Biochemist: A strand histidine, offering both its ring and its backbone to a binder, marks this site on a cyanobacterial protein with a HicB-like antitoxin domain.

The target sequence is: MKLHYTIVMQWSNEDRCYLVHLPDFPTQQFHTHGDTYEEALNNAQEVLELLLQEYQEEGKPLPQPKPLEHPLKLA

The starting nanobody is: EVQLVESGGGVVQPGRSLRLSCAASGFSLRRYIMHWVRQAPGKGLEWIGNILGSSSTYYNPSLKSLVTISRDDSTNTLYLQMNSLRAEDTAIYYCARGEEPFVLTFGTDGLAYWGKGTLVTVSS

A model of the two together, with the target as the first chain:
């Protein structure tokens, strides 16, 4: 995977797990989850692969990642 | 046309295991979070759990130790493995799919497509 998509993992008290959001994609809902940071990240990477395959199969242009616009401030 | 067909139900003795199948057609299982739901006689729907991909599963906490959801994308088939069956596990078991691909949901809300169900009776 060459593109640098953002992965957001956010704890849900109601669901008792980390939920994964992919802000570079037009669907603004959660896509997967995990009980630990590692599990959620692994699942997010799988979902990213599946989403990219879907875009290619439908002939849609891939979403372009929106990287950090400003460099971090070095102290 | 989206279709889901459950199979593998029947009469089984308490303490035994059973694996249910859900054959999907009209869509690719790999694109959707798939769910299992059951309904015991005279009761409401009880959500069992969901799956996306190979290992991204979430289970109803009350059933977590008794069930395993899996899928085979090459045959477009969803599975529910149930262990140590009890009389209270007697129910019609459904597989279900949400409206949109790659959208995570928990519970039965938002499940747009359902199979006809397969009956599991746990009895001696």
């Amino acid at each position: 995977m060459k593109l640098h998509y953002t992965i957001v993992m956010q704890w849900s008290n109601e669901d008792r797990c980390y939920l994964v959001h992919l802000p570079d994609f037009p669907t603004q809902q959660f896509h997967t989850h995990g009980d630990t940071y590692e599990e959620a990240l692994n699942n997010a990477q799988e979902v990213l692969e599946l989403l990219l395959q879907e875009y290619q199969e439908e002939g849609k242009p891939l979403p372009q990642p929106k990287p950090l616009e400003h460099p971090l401030k070095l102290a | 046309e989206v279709q889901l067909v459950e199979s593998g139900g029947g009469v089984v003795q308490p303490g035994r295991s059973l694996r249910l199948s859900c054959a999907a057609s009209g869509f690719s299982l790999r694109r959707y979070i798939m769910h299992w739901v059951r309904q015991a006689p005279g009761k409401g729907l009880e959500w069992i759990g969901n799956i996306l991909g190979s290992s991204s599963t979430y289970y109803n906490p009350s059933l977590k130790s008794l069930v395993t959801i899996s899928r085979d994308d090459s045959t477009n088939t969803l599975y529910l493995q149930m262990n140590s069956l009890r009389a209270e596990d007697t129910a019609i078991y459904y597989c279900a799919r949400g409206e949109e691909p790659f959208v995570l949901t928990f519970g039965t809300d938002g499940l747009a497509y359902w199979g006809k169900g397969t009956l599991v009776t746990v009895s001696s």

With each chain numbered sequentially, how do they meet?

Structural biologist: That histidine is target His31. The nanobody's CDR3 lies against its strand, while CDR1 and CDR2 reach a helix spanning target Asn43 to Glu57. All structures and binding outcomes here come from computation, with no experimental measurement behind them.

Biochemist: What happens with Arg30Ser and Leu52Tyr in the nanobody?

Structural biologist: Computed binding goes down. Arg30 in CDR1 touches target Leu50, hydrogen-bonds to Gln53 and forms a salt bridge with Glu57, while Leu52 in CDR2 rests on target Thr32 and Val47. The candidate has no reliable pose, and neither edit can be singled out.

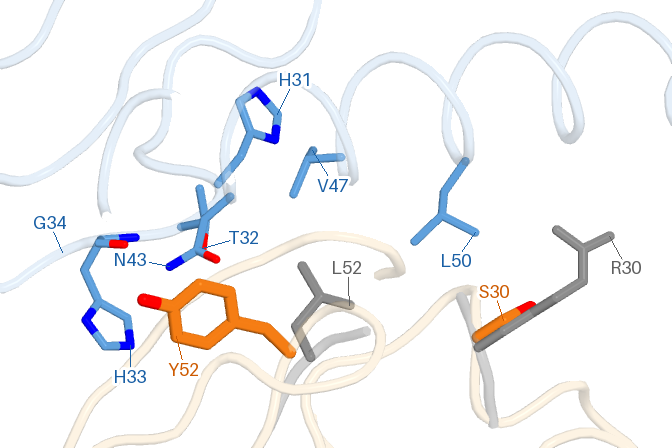
Leu52Tyr and Arg30Ser are overlaid on the earlier pose, with old side chains gray, new ones orange and target residues, including Thr32, Val47 and Leu50, blue. The close-ups each come from a single predicted structure, whose polar contacts are dashed; the text follows the consensus of the predictions, so the two can differ.

Biochemist: And Leu52Trp with Ser54Glu?

Structural biologist: Again computed binding goes down, with no dependable placement. The backbone of Ser54 bonds to target Glu46, so glutamate could bring like charges together, or tryptophan could crowd the leucine's space.

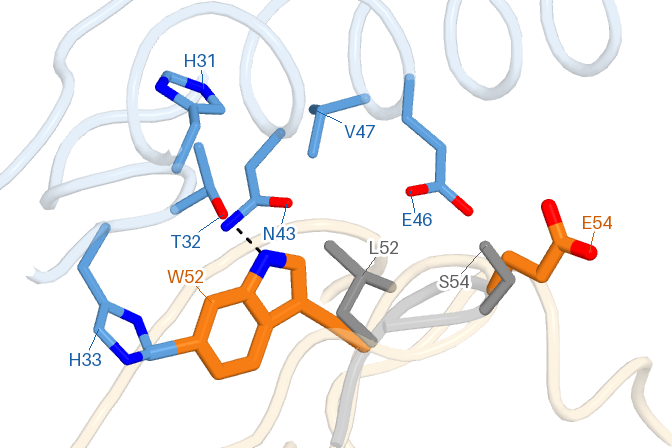
Leu52Trp and Ser54Glu appear with target Thr32, Glu46 and Val47.

Biochemist: What about Ser56Tyr alone?

Structural biologist: It lowers computed binding. This CDR2 serine sits against target Asn43. An aromatic ring may be too bulky there, though the new pose is too uncertain to tell.

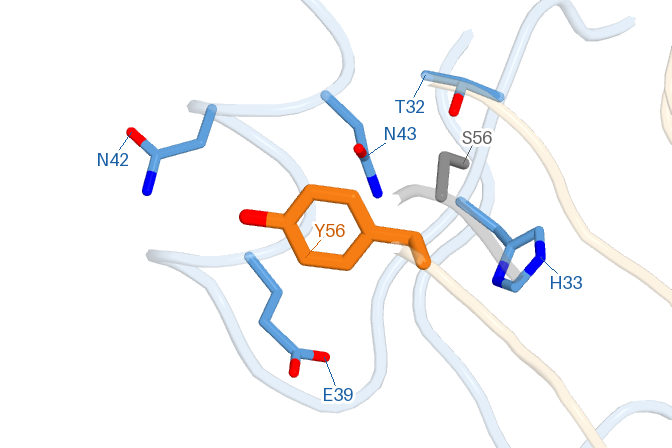
Ser56Tyr is shown near target Glu39, Asn42 and Asn43.

Biochemist: Suppose Ser56Asn comes with Gly53Val?

Structural biologist: Computed binding falls below the start. Gly53 only grazes target Glu46, and both edits add bulk beside the helix. Crowding is plausible, but this candidate cannot be placed with confidence.

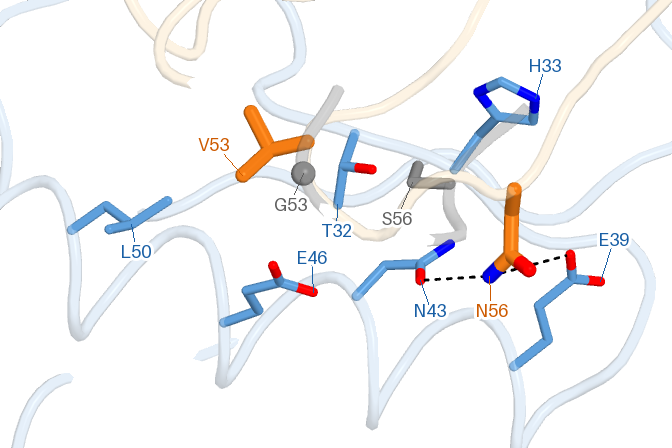
Ser56Asn and Gly53Val appear with target Asn43, Glu46 and Leu50.

Biochemist: In CDR3, how do Phe102Trp and Phe106Lys fare?

Structural biologist: Computed binding goes down, and the pose is unresolved. Phe102 lies against target Leu50, Leu51 and Glu54, its backbone bonded to His31. Phe106 covers target Asp15, Cys17 and Leu19. Enlarging one ring or swapping the other for a charge could spoil that packing.

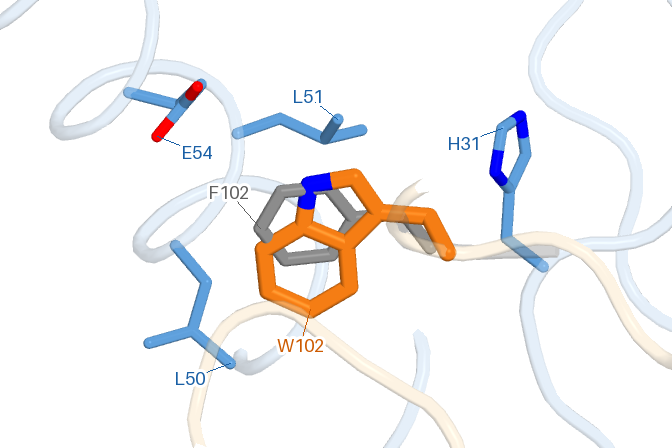
Phe102Trp is overlaid on the earlier pose beside target His31, Leu50, Leu51 and Glu54.

Biochemist: What does Ile33Tyr do in CDR1?

Structural biologist: Computed binding goes up sharply, making this the current lead. Isoleucine hardly reaches target His31, whereas tyrosine packs against it and hydrogen-bonds to its backbone and to target Thr32. A longer side chain with a polar tip seems to suit this strand. Elsewhere, binder Ser55 gains bonds to target Asn43 and Glu46, and binder Arg30 leaves target Leu50.

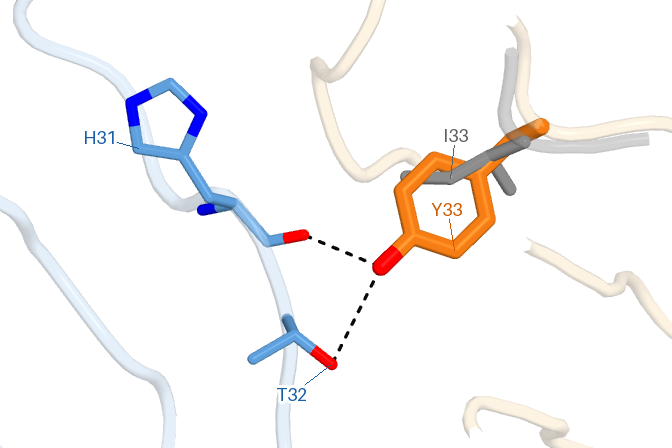
Ile33Tyr is shown with target His31 and Thr32.

Biochemist: On that background, what of Ser55Asn with Leu104Gly?

Structural biologist: There is a large drop in computed binding, and no trustworthy pose. Leu104 in CDR3 pairs backbone to backbone with target Phe30 and packs along Phe30 through His33. Glycine removes the side chain and may loosen the loop, while asparagine may disturb Ser55's bonds to the helix.

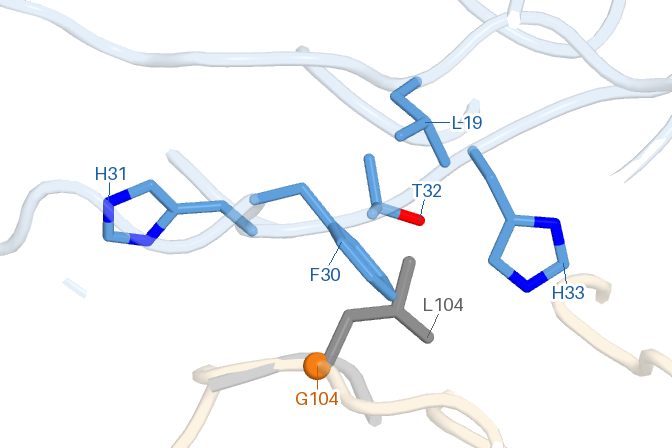
Leu104Gly appears with target Leu19 and Phe30 through His33.

Biochemist: And Leu29Phe with Arg31Thr, both in CDR1?

Structural biologist: Computed binding goes up, so both join the current lead. Binder position 29 has no stable target contact either way. Thr31 still touches target Glu54, without the salt bridge arginine makes. Binder Leu52 gains target Leu50, and Tyr33 loses its bond to target Thr32. These contacts do not readily explain the gain.

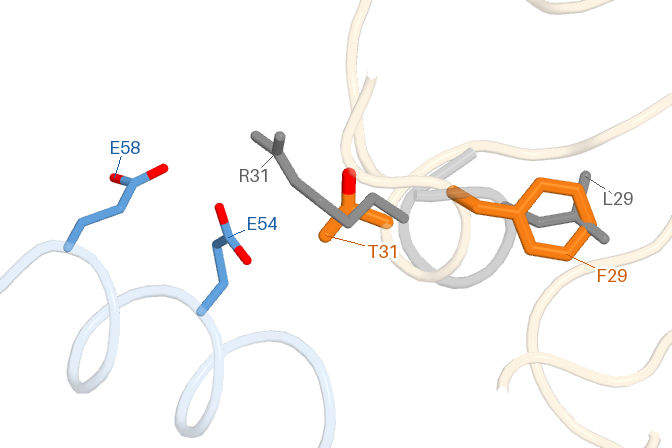
Arg31Thr and Leu29Phe are shown with target Glu54 and Glu58.

Biochemist: How about Gly53His with Ser54Arg?

Structural biologist: That pair sends computed binding down. Histidine reaches target Leu50, but arginine gives up serine's backbone and side-chain bonds to target Glu46, and binder Ser56 leaves target Asn43. An opposite charge nearby does not guarantee a salt bridge.

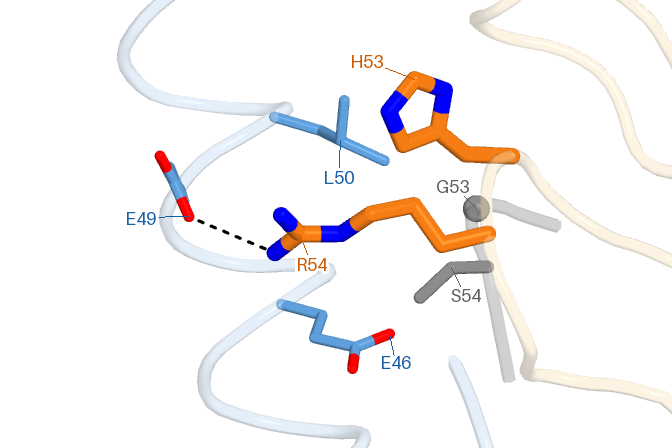
Gly53His and Ser54Arg appear with target Glu46, Glu49 and Leu50.

Biochemist: What follows from Tyr58Leu in CDR2?

Structural biologist: Computed binding declines, although binder Arg30 gains a bond to target Gln53. Tyrosine hydrogen-bonds to the backbone of target Asp15 and touches Cys17 and His33. Leucine retains only the His33 contact, so the missing hydrogen-bond donor may be the cost.

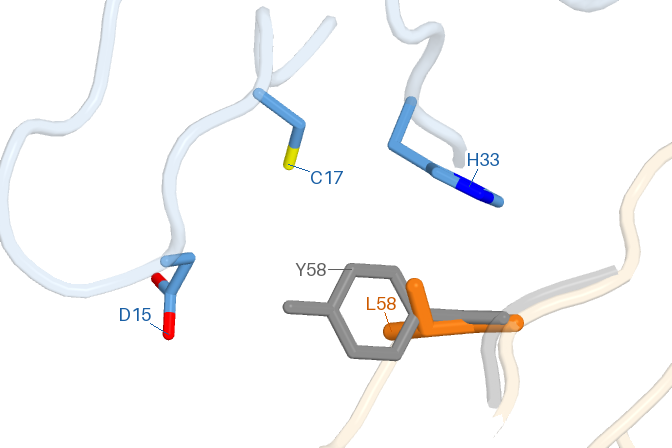
Tyr58Leu is shown with target Asp15, Cys17 and His33.

Biochemist: And Tyr33His together with Phe102Lys?

Structural biologist: Computed binding goes down steeply, leaving no credible pose. Both original aromatic residues engage target His31. Histidine may fall short of tyrosine's reach, and lysine would put a charge beside the target's leucines, but their effects cannot be separated.

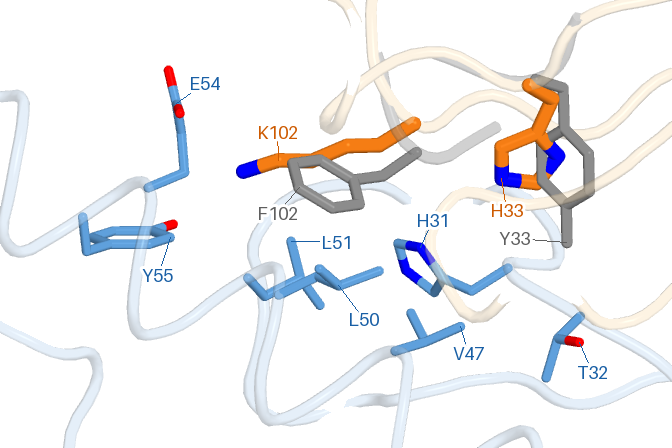
Phe102Lys and Tyr33His are overlaid on the earlier pose near target His31, Leu50 and Leu51.

Biochemist: What does Ser55Gly do by itself?

Structural biologist: It brings computed binding down. Serine's hydrogen bonds to target Asn43 and Glu46 vanish, neighbouring Ser54 goes from bonding with Glu46 to merely touching it, and binder Leu52 leaves target Leu50. New contacts from binder Arg30 and Ser56 apparently cannot replace that polar network.

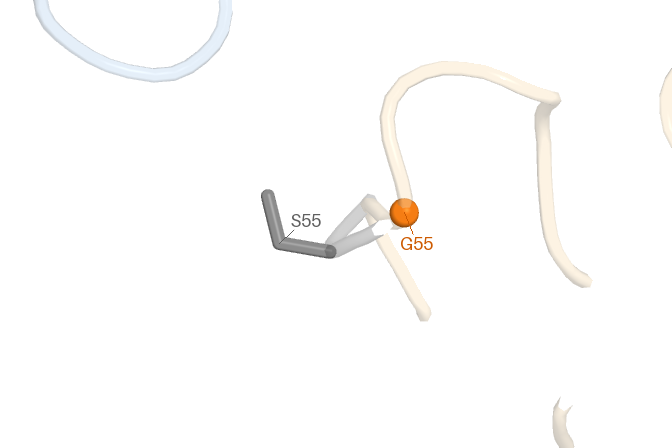
Ser55Gly is shown with the old binder overlaid on the new pose.

Biochemist: And Ser54Gln?

Structural biologist: Computed binding stays about level, so the current lead keeps serine. Glutamine preserves the backbone bond to target Glu46 but loses the side-chain one, and binder Ser56 leaves target Asn43. The backbone bond may be the more important of the two.

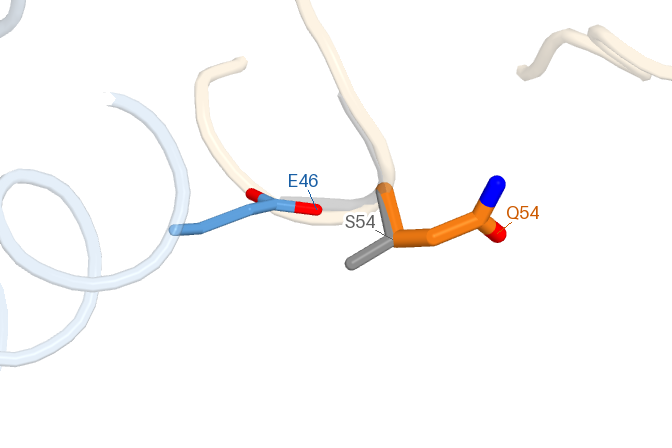
Ser54Gln appears beside target Glu46.

Biochemist: What if Ser28Arg accompanies Tyr58Leu?

Structural biologist: Against the current lead, computed binding goes down. Ser28 in CDR1 only brushes target Glu54, while arginine forms salt bridges with Glu54 and Glu57. However, Leu58 again lacks target Asp15 and Cys17, and binder Phe106 loses target Leu19. The added charge pairs seem insufficient to compensate.

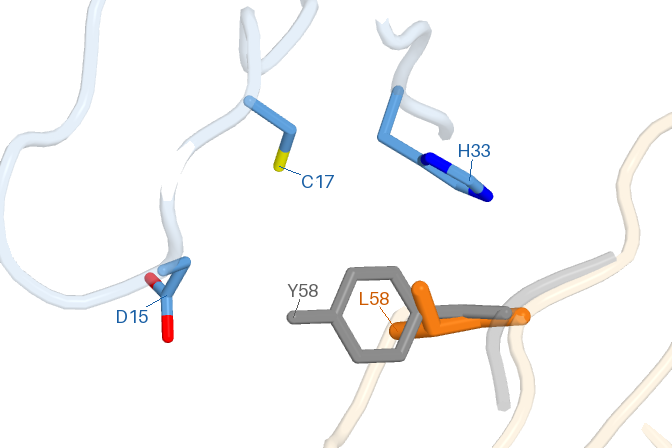
Tyr58Leu is drawn with target Asp15, Cys17 and His33.

Biochemist: How does Gly53Lys fare alone?

Structural biologist: Computed binding drops. Like glycine, lysine scarcely meets target Glu46 and Leu50, yet binder Ser54 loses its bonds to Glu46 and binder Ser56 its contact with target Asn43. A side chain here may shift the loop, which would also fit the valine and histidine candidates.

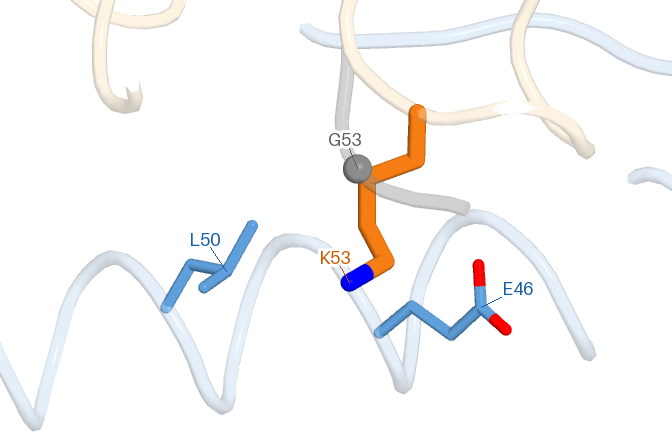
Gly53Lys is shown near target Glu46 and Leu50.

Biochemist: What about Phe102Tyr with Leu104Val?

Structural biologist: Computed binding goes down a long way. Tyr102 keeps phenylalanine's contacts and adds a bond to the backbone of target Leu50. Val104 keeps the backbone pairing but packs against target Phe30 in place of His33. Binder Tyr33 and Phe106 gain contacts, while Ser56 loses target Asn43. Burying a hydroxyl or shortening the leucine could be costly, but the contacts hardly explain so large a fall.

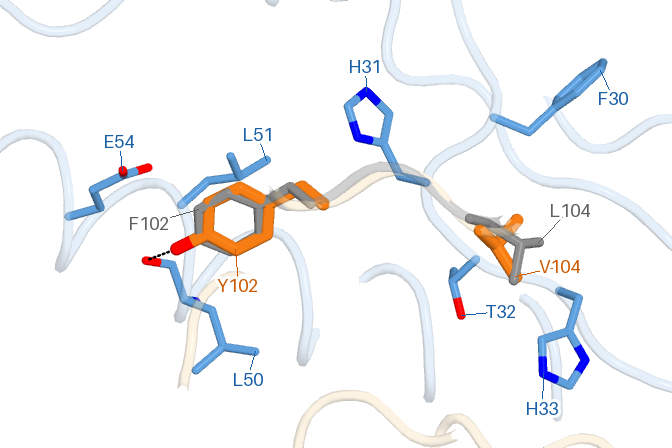
Phe102Tyr and Leu104Val appear with target Phe30 through His33, Leu50 and Leu51.

Biochemist: And Thr57Leu with Tyr58Arg in CDR2?

Structural biologist: Computed binding goes up, and this candidate becomes the current lead. Leu57 loses threonine's backbone bond to target His33. Arg58 lets go of target Cys17 but keeps His33 and the bond to Asp15's backbone. Binder Leu104 and Phe106 gain target Phe30 and His33 respectively, while binder Leu52 and Ser56 lose helix contacts. A positive donor may suit the acidic Asp15, though either edit could be responsible.

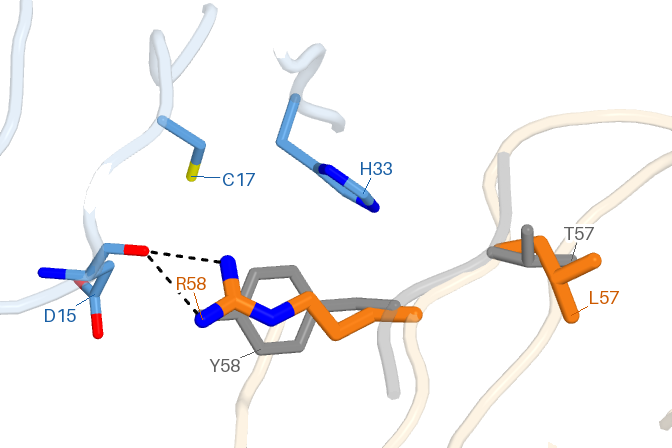
Tyr58Arg and Thr57Leu are shown with target Asp15, Cys17 and His33.

Biochemist: What comes of Ser54Pro with Phe102Leu?

Structural biologist: Computed binding falls heavily. Proline, lacking a backbone NH, loses the bonds to target Glu46. Leu102 holds target His31, Leu50 and Leu51 but no longer reaches Glu54, which also loses its salt bridge with binder Arg30. Either edit could outweigh the gains elsewhere, such as Tyr33's restored bond to target Thr32.

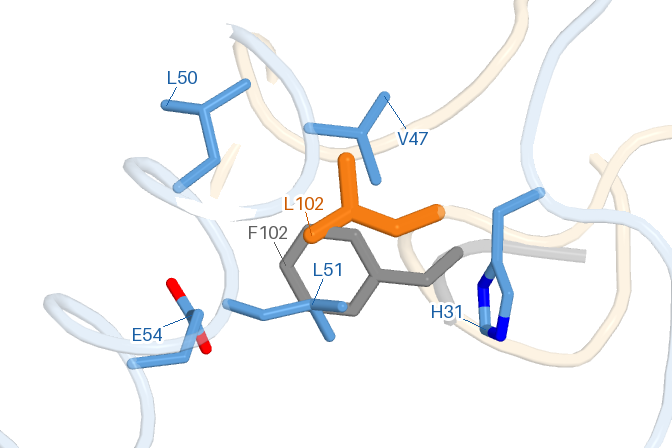
Phe102Leu appears with target His31, Leu50, Leu51 and Glu54.

Biochemist: Which candidate ranks highest overall?

Structural biologist: The one carrying Leu29Phe, Arg31Thr, Ile33Tyr, Thr57Leu and Tyr58Arg. Its computed binding is far above the start, and its interface is predicted with confidence.

Its sequence is: EVQLVESGGGVVQPGRSLRLSCAASGFSFRTYYMHWVRQAPGKGLEWIGNILGSSSLRYNPSLKSLVTISRDDSTNTLYLQMNSLRAEDTAIYYCARGEEPFVLTFGTDGLAYWGKGTLVTVSS

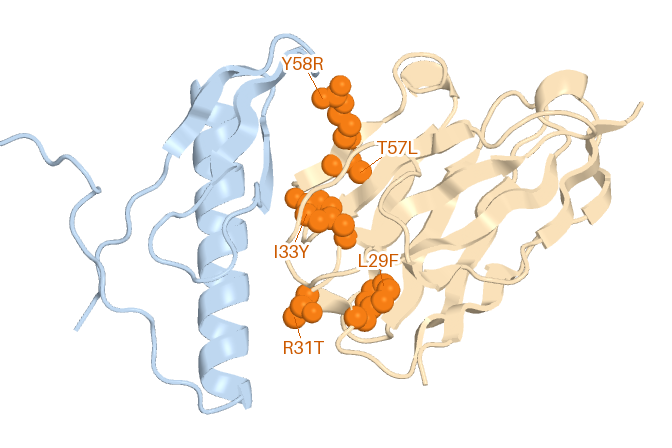
The whole final complex shows the target in pale blue, the binder in pale orange and side chains that differ from the start as orange spheres.

Biochemist: So what does this target want from a binder?

Structural biologist: The predictions favor tyrosine at binder position 33 against target His31, the only gain traced to a single edit. Around it they favor hydrophobic packing from CDR3: Phe102 on the target's helix leucines, Leu104 along its strand and Phe106 over its Cys17 and Leu19, although the evidence for these comes from paired edits.

In CDR2, they favor glycine at 53, a backbone at 54 that can bond to target Glu46, and serine at 55 for target Asn43 and Glu46. Position 58 appears to need a long donor, arginine or tyrosine, that reaches the backbone of target Asp15. In CDR1, Arg30 complements target Glu54 and Glu57.

They disfavor bulk at binder positions 53 and 56, removing the donors at 55 and 58, and the substitutions tried in CDR3, even the conservative pair. Extra contacts alone are no assurance that computed binding goes up.